A helical surface that mixes exposed hydrocarbon with amides and carboxylates poses a double problem: a binder must cover the nonpolar side chains while leaving the polar ones either solvated or hydrogen bonded. The site considered here, on a DUF2508 domain-containing protein from Clostridia, is of this kind, and the binder is a nanobody. All structures and outcomes below are computed predictions, with no binding measurements behind them.

Target sequence: MIFMFFSKKNASKQAYRRETNELKRQIELSKTAILSAQNQFEQVVDPTLVDCYIYELNAAQLRYQFLLRRLKKRELQEV

Starting nanobody: EVQLVESGGGVVQPGGSLRLSCAASGFTLSKPLMSWVRQAPGKGPEWVSWIAVRYGYTFYADSVKGRFTISRDNSKNTLYLQMNSLRPEDTALYYCATDLRSILEGSSSSQGTLVTVSS

Computed backbone of the complex, before any changes:
Amino acid sequence: MIFMFFSKKNASKQAYRRETNELKRQIELSKTAILSAQNQFEQVVDPTLVDCYIYELNAAQLRYQFLLRRLKKRELQEV
Amino acid sequence: EVQLVESGGGVVQPGGSLRLSCAASGFTLSKPLMSWVRQAPGKGPEWVSWIAVRYGYTFYADSVKGRFTISRDNSKNTLYLQMNSLRPEDTALYYCATDLRSILEGSSSSQGTLVTVSS
């Protein structure tokens, strides 16, 4: 019984760390998406595309903010 | 060297209002995007708002929607943040940036302007 509890606790702890590290990886990818979207917005000359790039940039930024909030919540709950 | 100087911070009671200013020196505010970021004591940076300057599109964090308004005066080379219905959780150092990279890097070359909301 005690061995089963220790094994389950260790596996859960490793799984939690892997999920947190994957979330950190997704955050780094979202930073790249923001920078790419910002470049596209800064280079746009066709006024019919401006709206598209502005909304794409904001969507990328909002995804980054969502992932940051998830990471912060998980790190505060880490025991 | 380009410099951004924030002003307009202070101490206000909950429900009060403040208008922050961000003045640029050494360049015109022709950057296509500008933003406001805040950092509460002991916390990481938090994005507040951004504006697509030339086109007038504005975006806000959920925590400030309906209370804060970002704007720009091209003739005065100045970015503004009108903050209404202030809450204690709005207490932070506020600074502006010429892009969204400041959110990603969590740093700023400017000193910011301190807003304290307390009763």

Numbering is sequential along each chain and follows no antibody scheme. At the outset, binder residues 50 to 59 cover the region around target I54, Y55, L57 and N58, and binder residues 100 to 104 lie across target I34, L35 and Y64. Binder P32 rests on target F41 and E42. Each trial applies script-chosen replacements to the running best.

## Trial 1: positions 32, 50 and 104

The binder with P32→R, W50→Y and L104→W is predicted to outbind the starting design. R32 forms a salt bridge with target E42, where proline offered only packing. Y50 preserves the hydrogen bond to target N58 and lies against L57 and Q61. W104 covers target K31, I34 and L35, though it lacks leucine's contact with Y64. The contributions cannot be separated here, and all three replacements are carried forward.

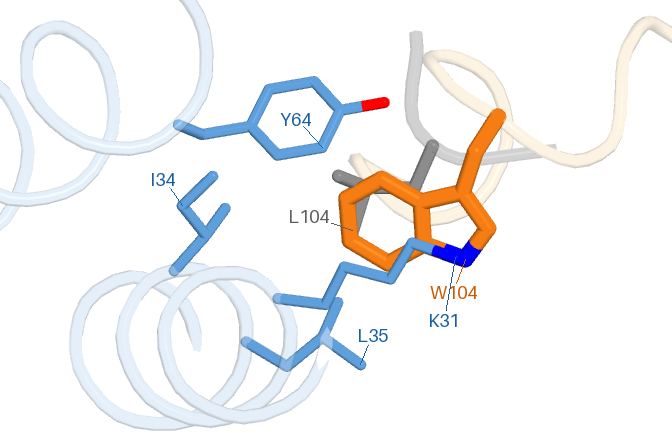
L104→W, with the old side chain in gray, the new in orange, and target K31, I34, L35 and Y64 in blue. The close-ups each come from a single predicted structure, whose polar contacts are dashed; a bond that most other predictions lack is treated as absent in the text.

## Trial 2: positions 29, 52 and 103

L29→F, A52→M and I103→L together give a probable large impairment. In the running best, A52 touches target F41, I103 rests on target Y64, and L29 has no stable partner on the target. The variant cannot be placed reliably, so contacts offer no explanation, and it is set aside.

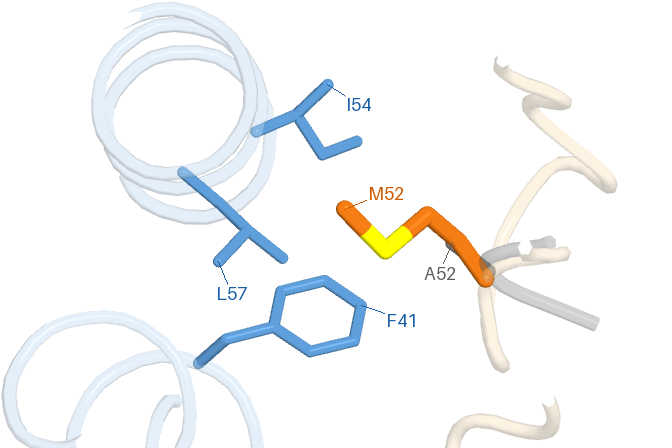
A52→M with target F41, I54 and L57.

## Trial 3: positions 29, 52 and 54

Modeling suggests that, upon L29→F, A52→M and R54→N, the binder loses much affinity. M52 extends beyond target F41 to I54 and L57, while N54, unlike arginine, hydrogen bonds to the target backbone at V44 and touches V50. F29 stays off the target. Meanwhile, binder L33, Y55 and F59 lose target L57, F41 and L62, respectively. New contacts evidently do not guarantee a better design, and nothing is kept.

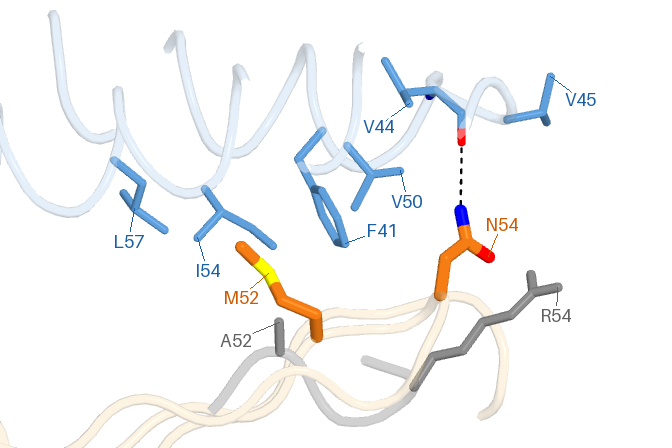
A52→M and R54→N with target F41, V44, V50, I54 and L57.

## Trial 4: positions 98, 100 and 104

The binder with T98→K, L100→Y and W104→Y is predicted to underperform the running best by a wide margin. The backbones of T98 and L100 ordinarily hydrogen bond to target Q38, while L100 and W104 share target I34. Larger residues at 98 and 100 may crowd this arrangement, but no dependable complex emerges to test that inference. The variant is dropped.

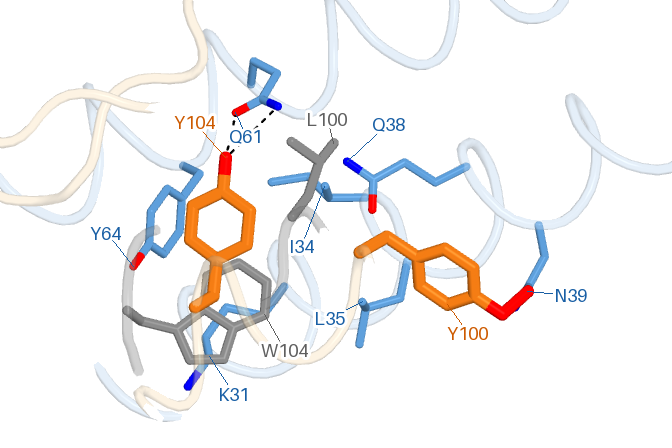
L100→Y and W104→Y with target K31, I34, L35, Q38, Q61 and Y64.

## Trial 5: positions 52 and 103

A52→M with I103→L is a probable impairment and is not retained. Methionine adds target I54 to alanine's contact with F41, but L103 only grazes target I34, Q61 and Y64, where isoleucine sat against Y64. The setback is smaller than in trial 2, which differs only by L29→F, so that replacement appears harmful in this combination.

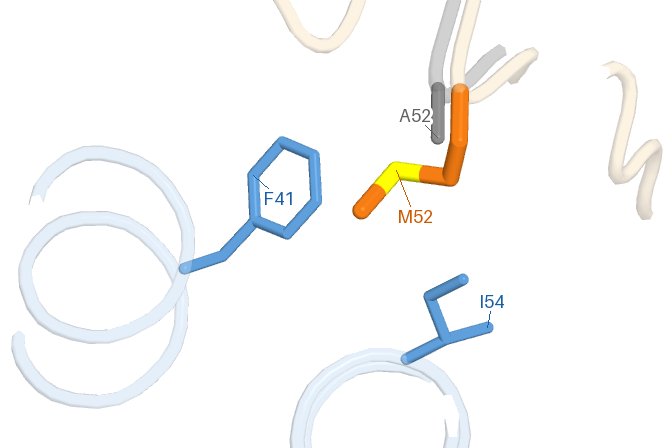
A52→M with target F41 and I54.

## Trial 6: positions 50, 55 and 103

Upon Y50→Q, Y55→I and I103→Q, modeled affinity falls steeply. Both glutamines hydrogen bond to target Q61, and Q103 also to Q65, but the former contacts of these positions with target L57, N58 and Y64 disappear. Binder I55 merely brushes target V50 and I54, where tyrosine covered F41 and V50. The new hydrogen bonds probably fail to repay the lost nonpolar burial, and the running best stands.

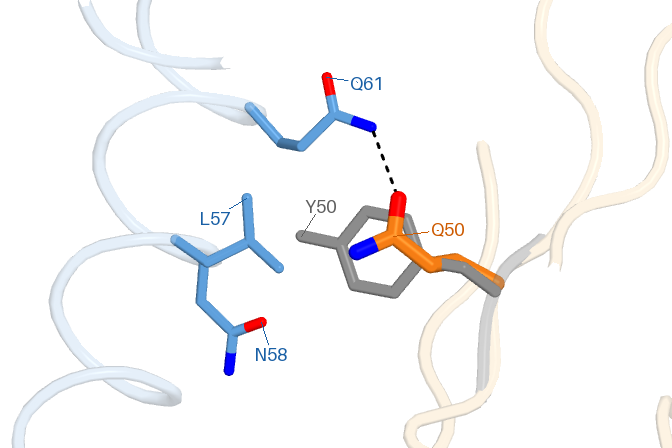
Y50→Q with target L57, N58 and Q61.

## Trial 7: position 103

The binder with I103→L alone is expected to underperform the running best. Packing against target Y64 again dwindles to a glancing touch, and binder W104 loses target I34, although binder A52 and F59 gain target I54. Since the two side chains are isomers, shape rather than hydrophobicity is the likely cause. Isoleucine stays.

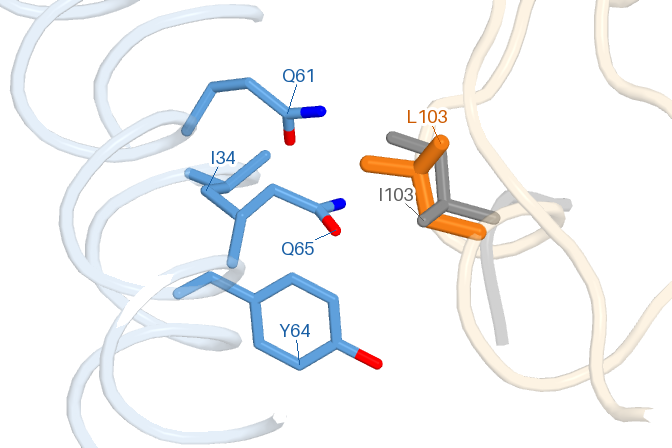
I103→L with target I34, Q61, Y64 and Q65.

## Trial 8: position 52

A52→M by itself is a probable impairment. The longer side chain reaches target I54 and L57 as well as F41, while binder L33 loses its contact with target L57. In this background methionine may displace a neighbor for too little return, and alanine is retained.

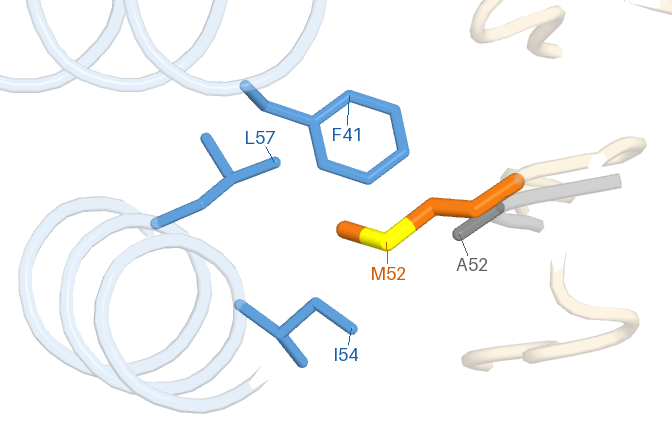
A52→M beside target F41, I54 and L57.

## Trial 9: positions 34 and 58

Modeling suggests that, upon M34→Y and T58→E, the binder gains affinity. Neither position has a persistent target contact before or after. Binder R32, however, exchanges its salt bridge with target E42 for packing on F41 and hydrogen bonds involving backbone groups at F41 and E42, while binder F59 leaves target L62. The effect is presumably indirect, perhaps through loop positioning, and cannot be assigned to either replacement. Both are carried forward.

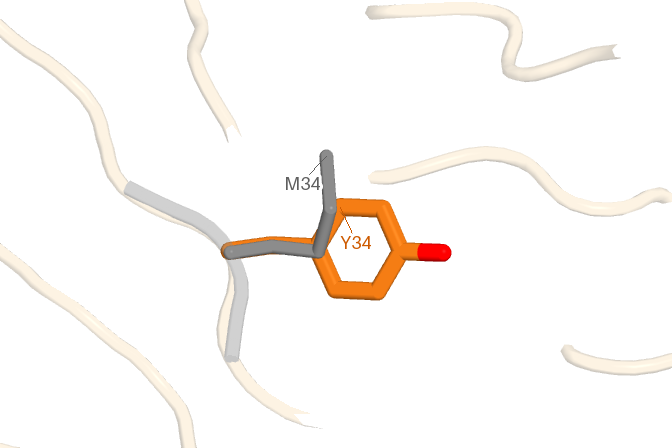
M34→Y, with no target residue near enough to be drawn.

## Trial 10: positions 57 and 104

The binder with Y57→M and W104→Q is predicted to fall far below the running best. Y57 had hydrogen bonded to target D51 and covered target I54 and Y55, while W104 had spanned target K31, I34, L35 and Y64. Removing both aromatic side chains plausibly weakens two separate patches, but the variant's placement is too uncertain to confirm this. It is discarded.

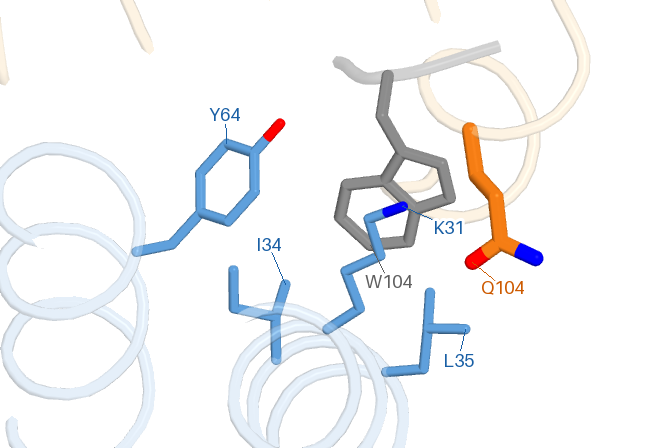
W104→Q overlaid on the earlier pose, with target K31, I34, L35 and Y64.

## Trial 11: positions 57 and 100

Y57→N with L100→N is a probable large impairment and is not adopted. No trustworthy binding geometry results. A short, polar asparagine would be expected to substitute poorly both for tyrosine, which reaches target D51, and for leucine, which lies on the hydrocarbon of target I34 and L57.

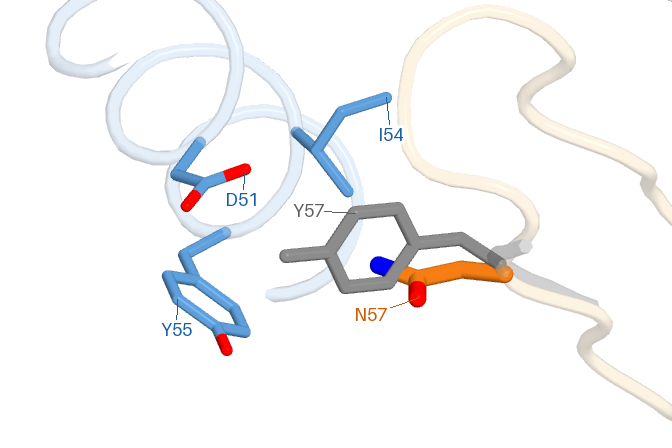
Y57→N overlaid on the earlier pose, with target D51, I54 and Y55.

## Trial 12: position 104

Upon W104→L, the binder loses much of its modeled affinity. Leucine touches the same target residues, K31, I34, L35 and Y64, yet binder W47, Y57 and L100 lose target Q65, Y55 and I34, respectively, and W47 picks up I34. The broad indole may therefore both bury more surface and set how the whole nanobody sits. Tryptophan is retained.

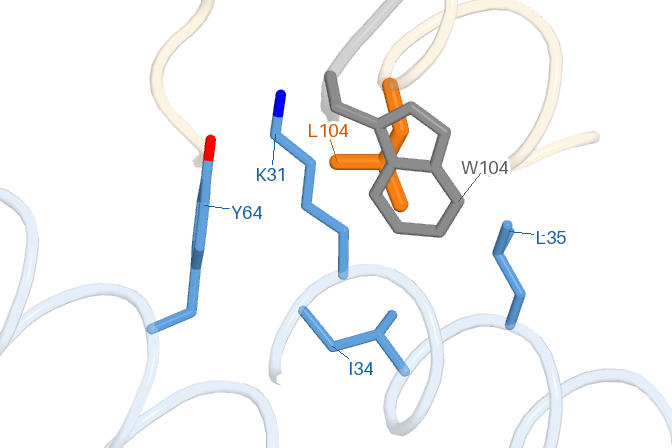
W104→L with target K31, I34, L35 and Y64, the old binder overlaid on the new pose.

## Trial 13: position 52

The binder with A52→M is predicted to outbind the running best. As in trial 8, methionine covers target F41, I54 and L57 at the expense of binder L33's contact with L57. Here alanine already touched F41 and I54, and the replacement also brings binder Y55 onto target I54. The backgrounds differ only by binder Y34 and E58, which may seat the loop so that methionine fits better. M52 is carried forward.

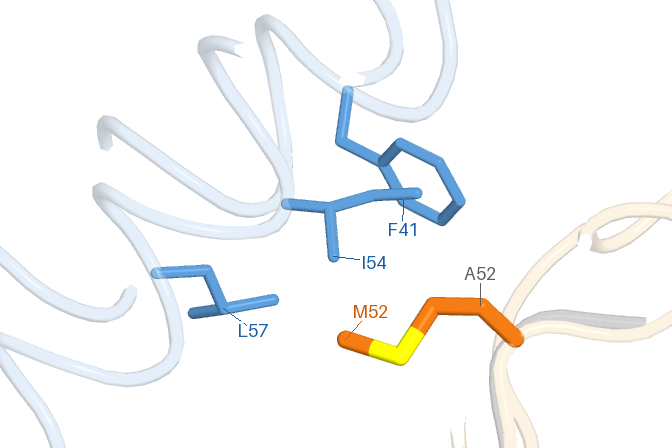
A52→M alongside target F41, I54 and L57.

## Trial 14: positions 32, 50 and 104

R32→K, Y50→W and W104→L amount to a probable large impairment. Lysine keeps the charge but scarcely reaches target E42, and lacks arginine's hydrogen bonds to the target backbone at F41 and V44. W50 loses the hydrogen bond to target N58, while L104 keeps tryptophan's partners. Because W104→L was very costly alone, the share of the other two is unknown. None is kept.

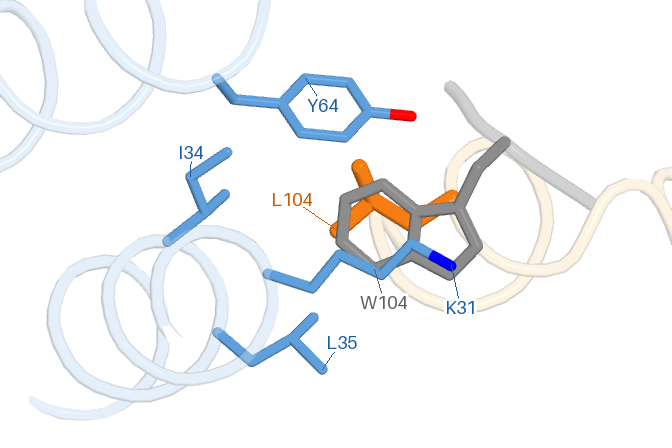
W104→L with target K31, I34, L35 and Y64.

## Trial 15: positions 50 and 100

Modeling suggests that, upon Y50→V and L100→M, affinity drops sharply. Valine gives up tyrosine's hydrogen bond to target N58 and its packing on Q61. M100 preserves leucine's contacts and adds target Q61. The shortened residue 50 is thus the likelier cause, although it is not tested alone, and the running best is unchanged.

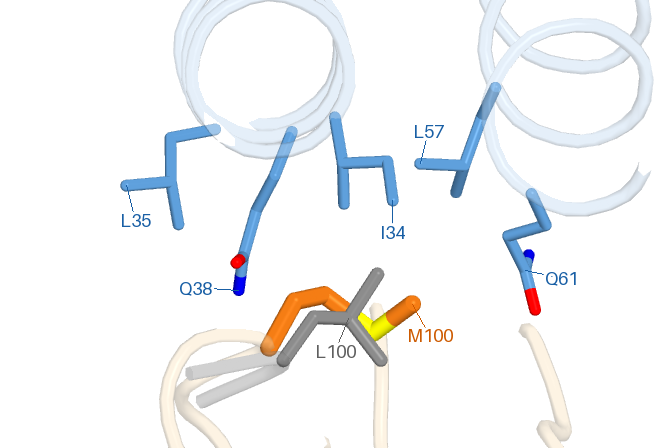
L100→M with target I34, L35, Q38, L57 and Q61.

## Trial 16: positions 52 and 99

The binder with M52→I and D99→L is predicted to underperform the running best severely. The shorter, branched isoleucine keeps target F41 and I54 but misses L57, and residue 99 remains marginal near target Q38. Binder Y50, Y55 and Y57 each lose packing, which suggests a wider disturbance that either replacement could cause. Both are rejected.

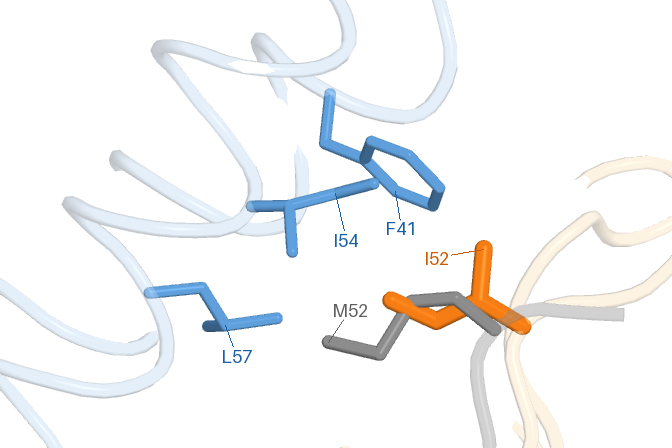
M52→I with target F41, I54 and L57.

## Trial 17: positions 32, 59 and 100

R32→Y, F59→T and L100→F make a probable large impairment. They remove the guanidinium beside target F41 and V44, take a ring away from target I54 and N58, and add bulk between target I34 and L57. Without a credible model of the complex, these effects cannot be told apart, and the variant is abandoned.

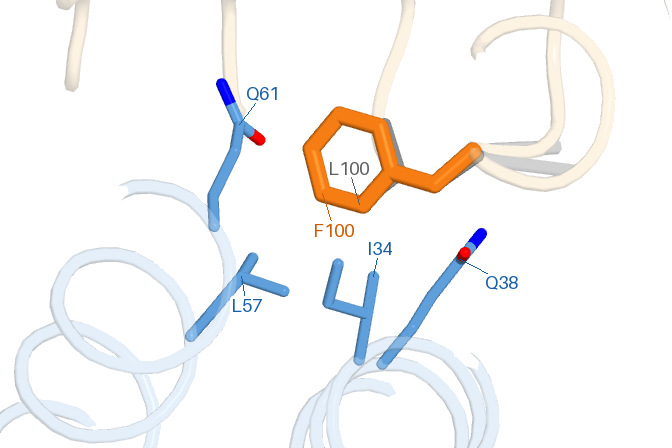
L100→F with target I34, Q38, L57 and Q61.

## Trial 18: positions 50 and 104

Upon Y50→W and W104→L, computed affinity declines greatly. W50 hydrogen bonds to target N58 and lies on L57 and Q61, and L104 keeps tryptophan's partners while adding a backbone hydrogen bond to target K31, so the local contacts do not explain the loss. Elsewhere, binder Y57 leaves target Y55, as in trials 12 and 14, and binder I103 leaves target Y64. Neither replacement is kept.

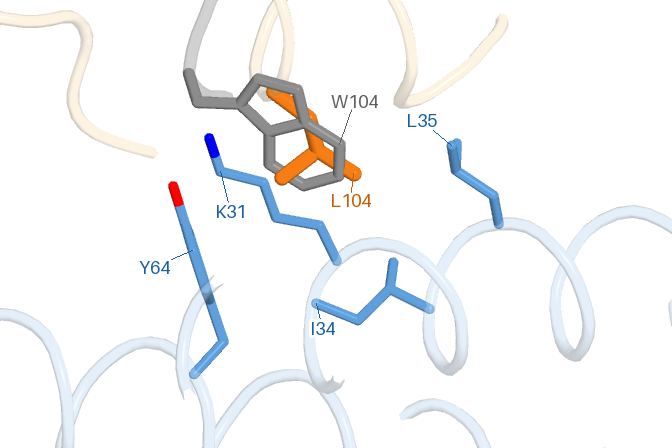
W104→L beside target K31, I34, L35 and Y64.

## The resulting design

The best design overall is that of trial 13, which carries P32→R, M34→Y, W50→Y, A52→M, T58→E and L104→W. It is predicted to be far better than the start, and its interface is modeled with confidence.

Final nanobody: EVQLVESGGGVVQPGGSLRLSCAASGFTLSKRLYSWVRQAPGKGPEWVSYIMVRYGYEFYADSVKGRFTISRDNSKNTLYLQMNSLRPEDTALYYCATDLRSIWEGSSSSQGTLVTVSS

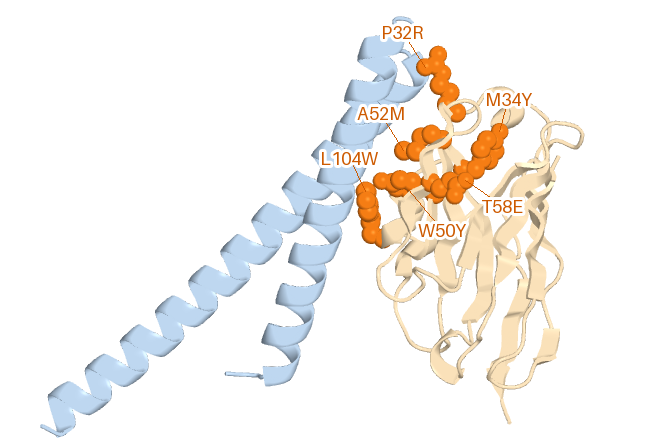
The final complex, with the target in pale blue, the binder in pale orange, and side chains that differ from the start as orange spheres.

The predictions favor broad, well-fitted nonpolar coverage, edged with hydrogen bonds. Single replacements give the clearest evidence: tryptophan is preferred to leucine at binder position 104, over target K31, I34, L35 and Y64, and isoleucine to leucine at 103, against target Y64. Methionine at 52 suits target F41, I54 and L57, but helps only in the background containing binder Y34 and E58, which themselves lie off the interface.

Combined replacements support the rest less directly. They favor arginine at binder position 32 for the target backbone at F41 and V44, and leucine at 100 between target I34 and L57, with the binder backbone at 98 and 100 engaging target Q38. They also favor aromatic rings at 50, 55, 57 and 59, with binder Y50 and Y57 hydrogen bonding to target N58 and D51. The predictions disfavor designs that trade these packing residues for small or polar ones, or that place an aromatic ring at 29 or 100, and they give no assurance that an added contact helps when neighboring residues lose theirs.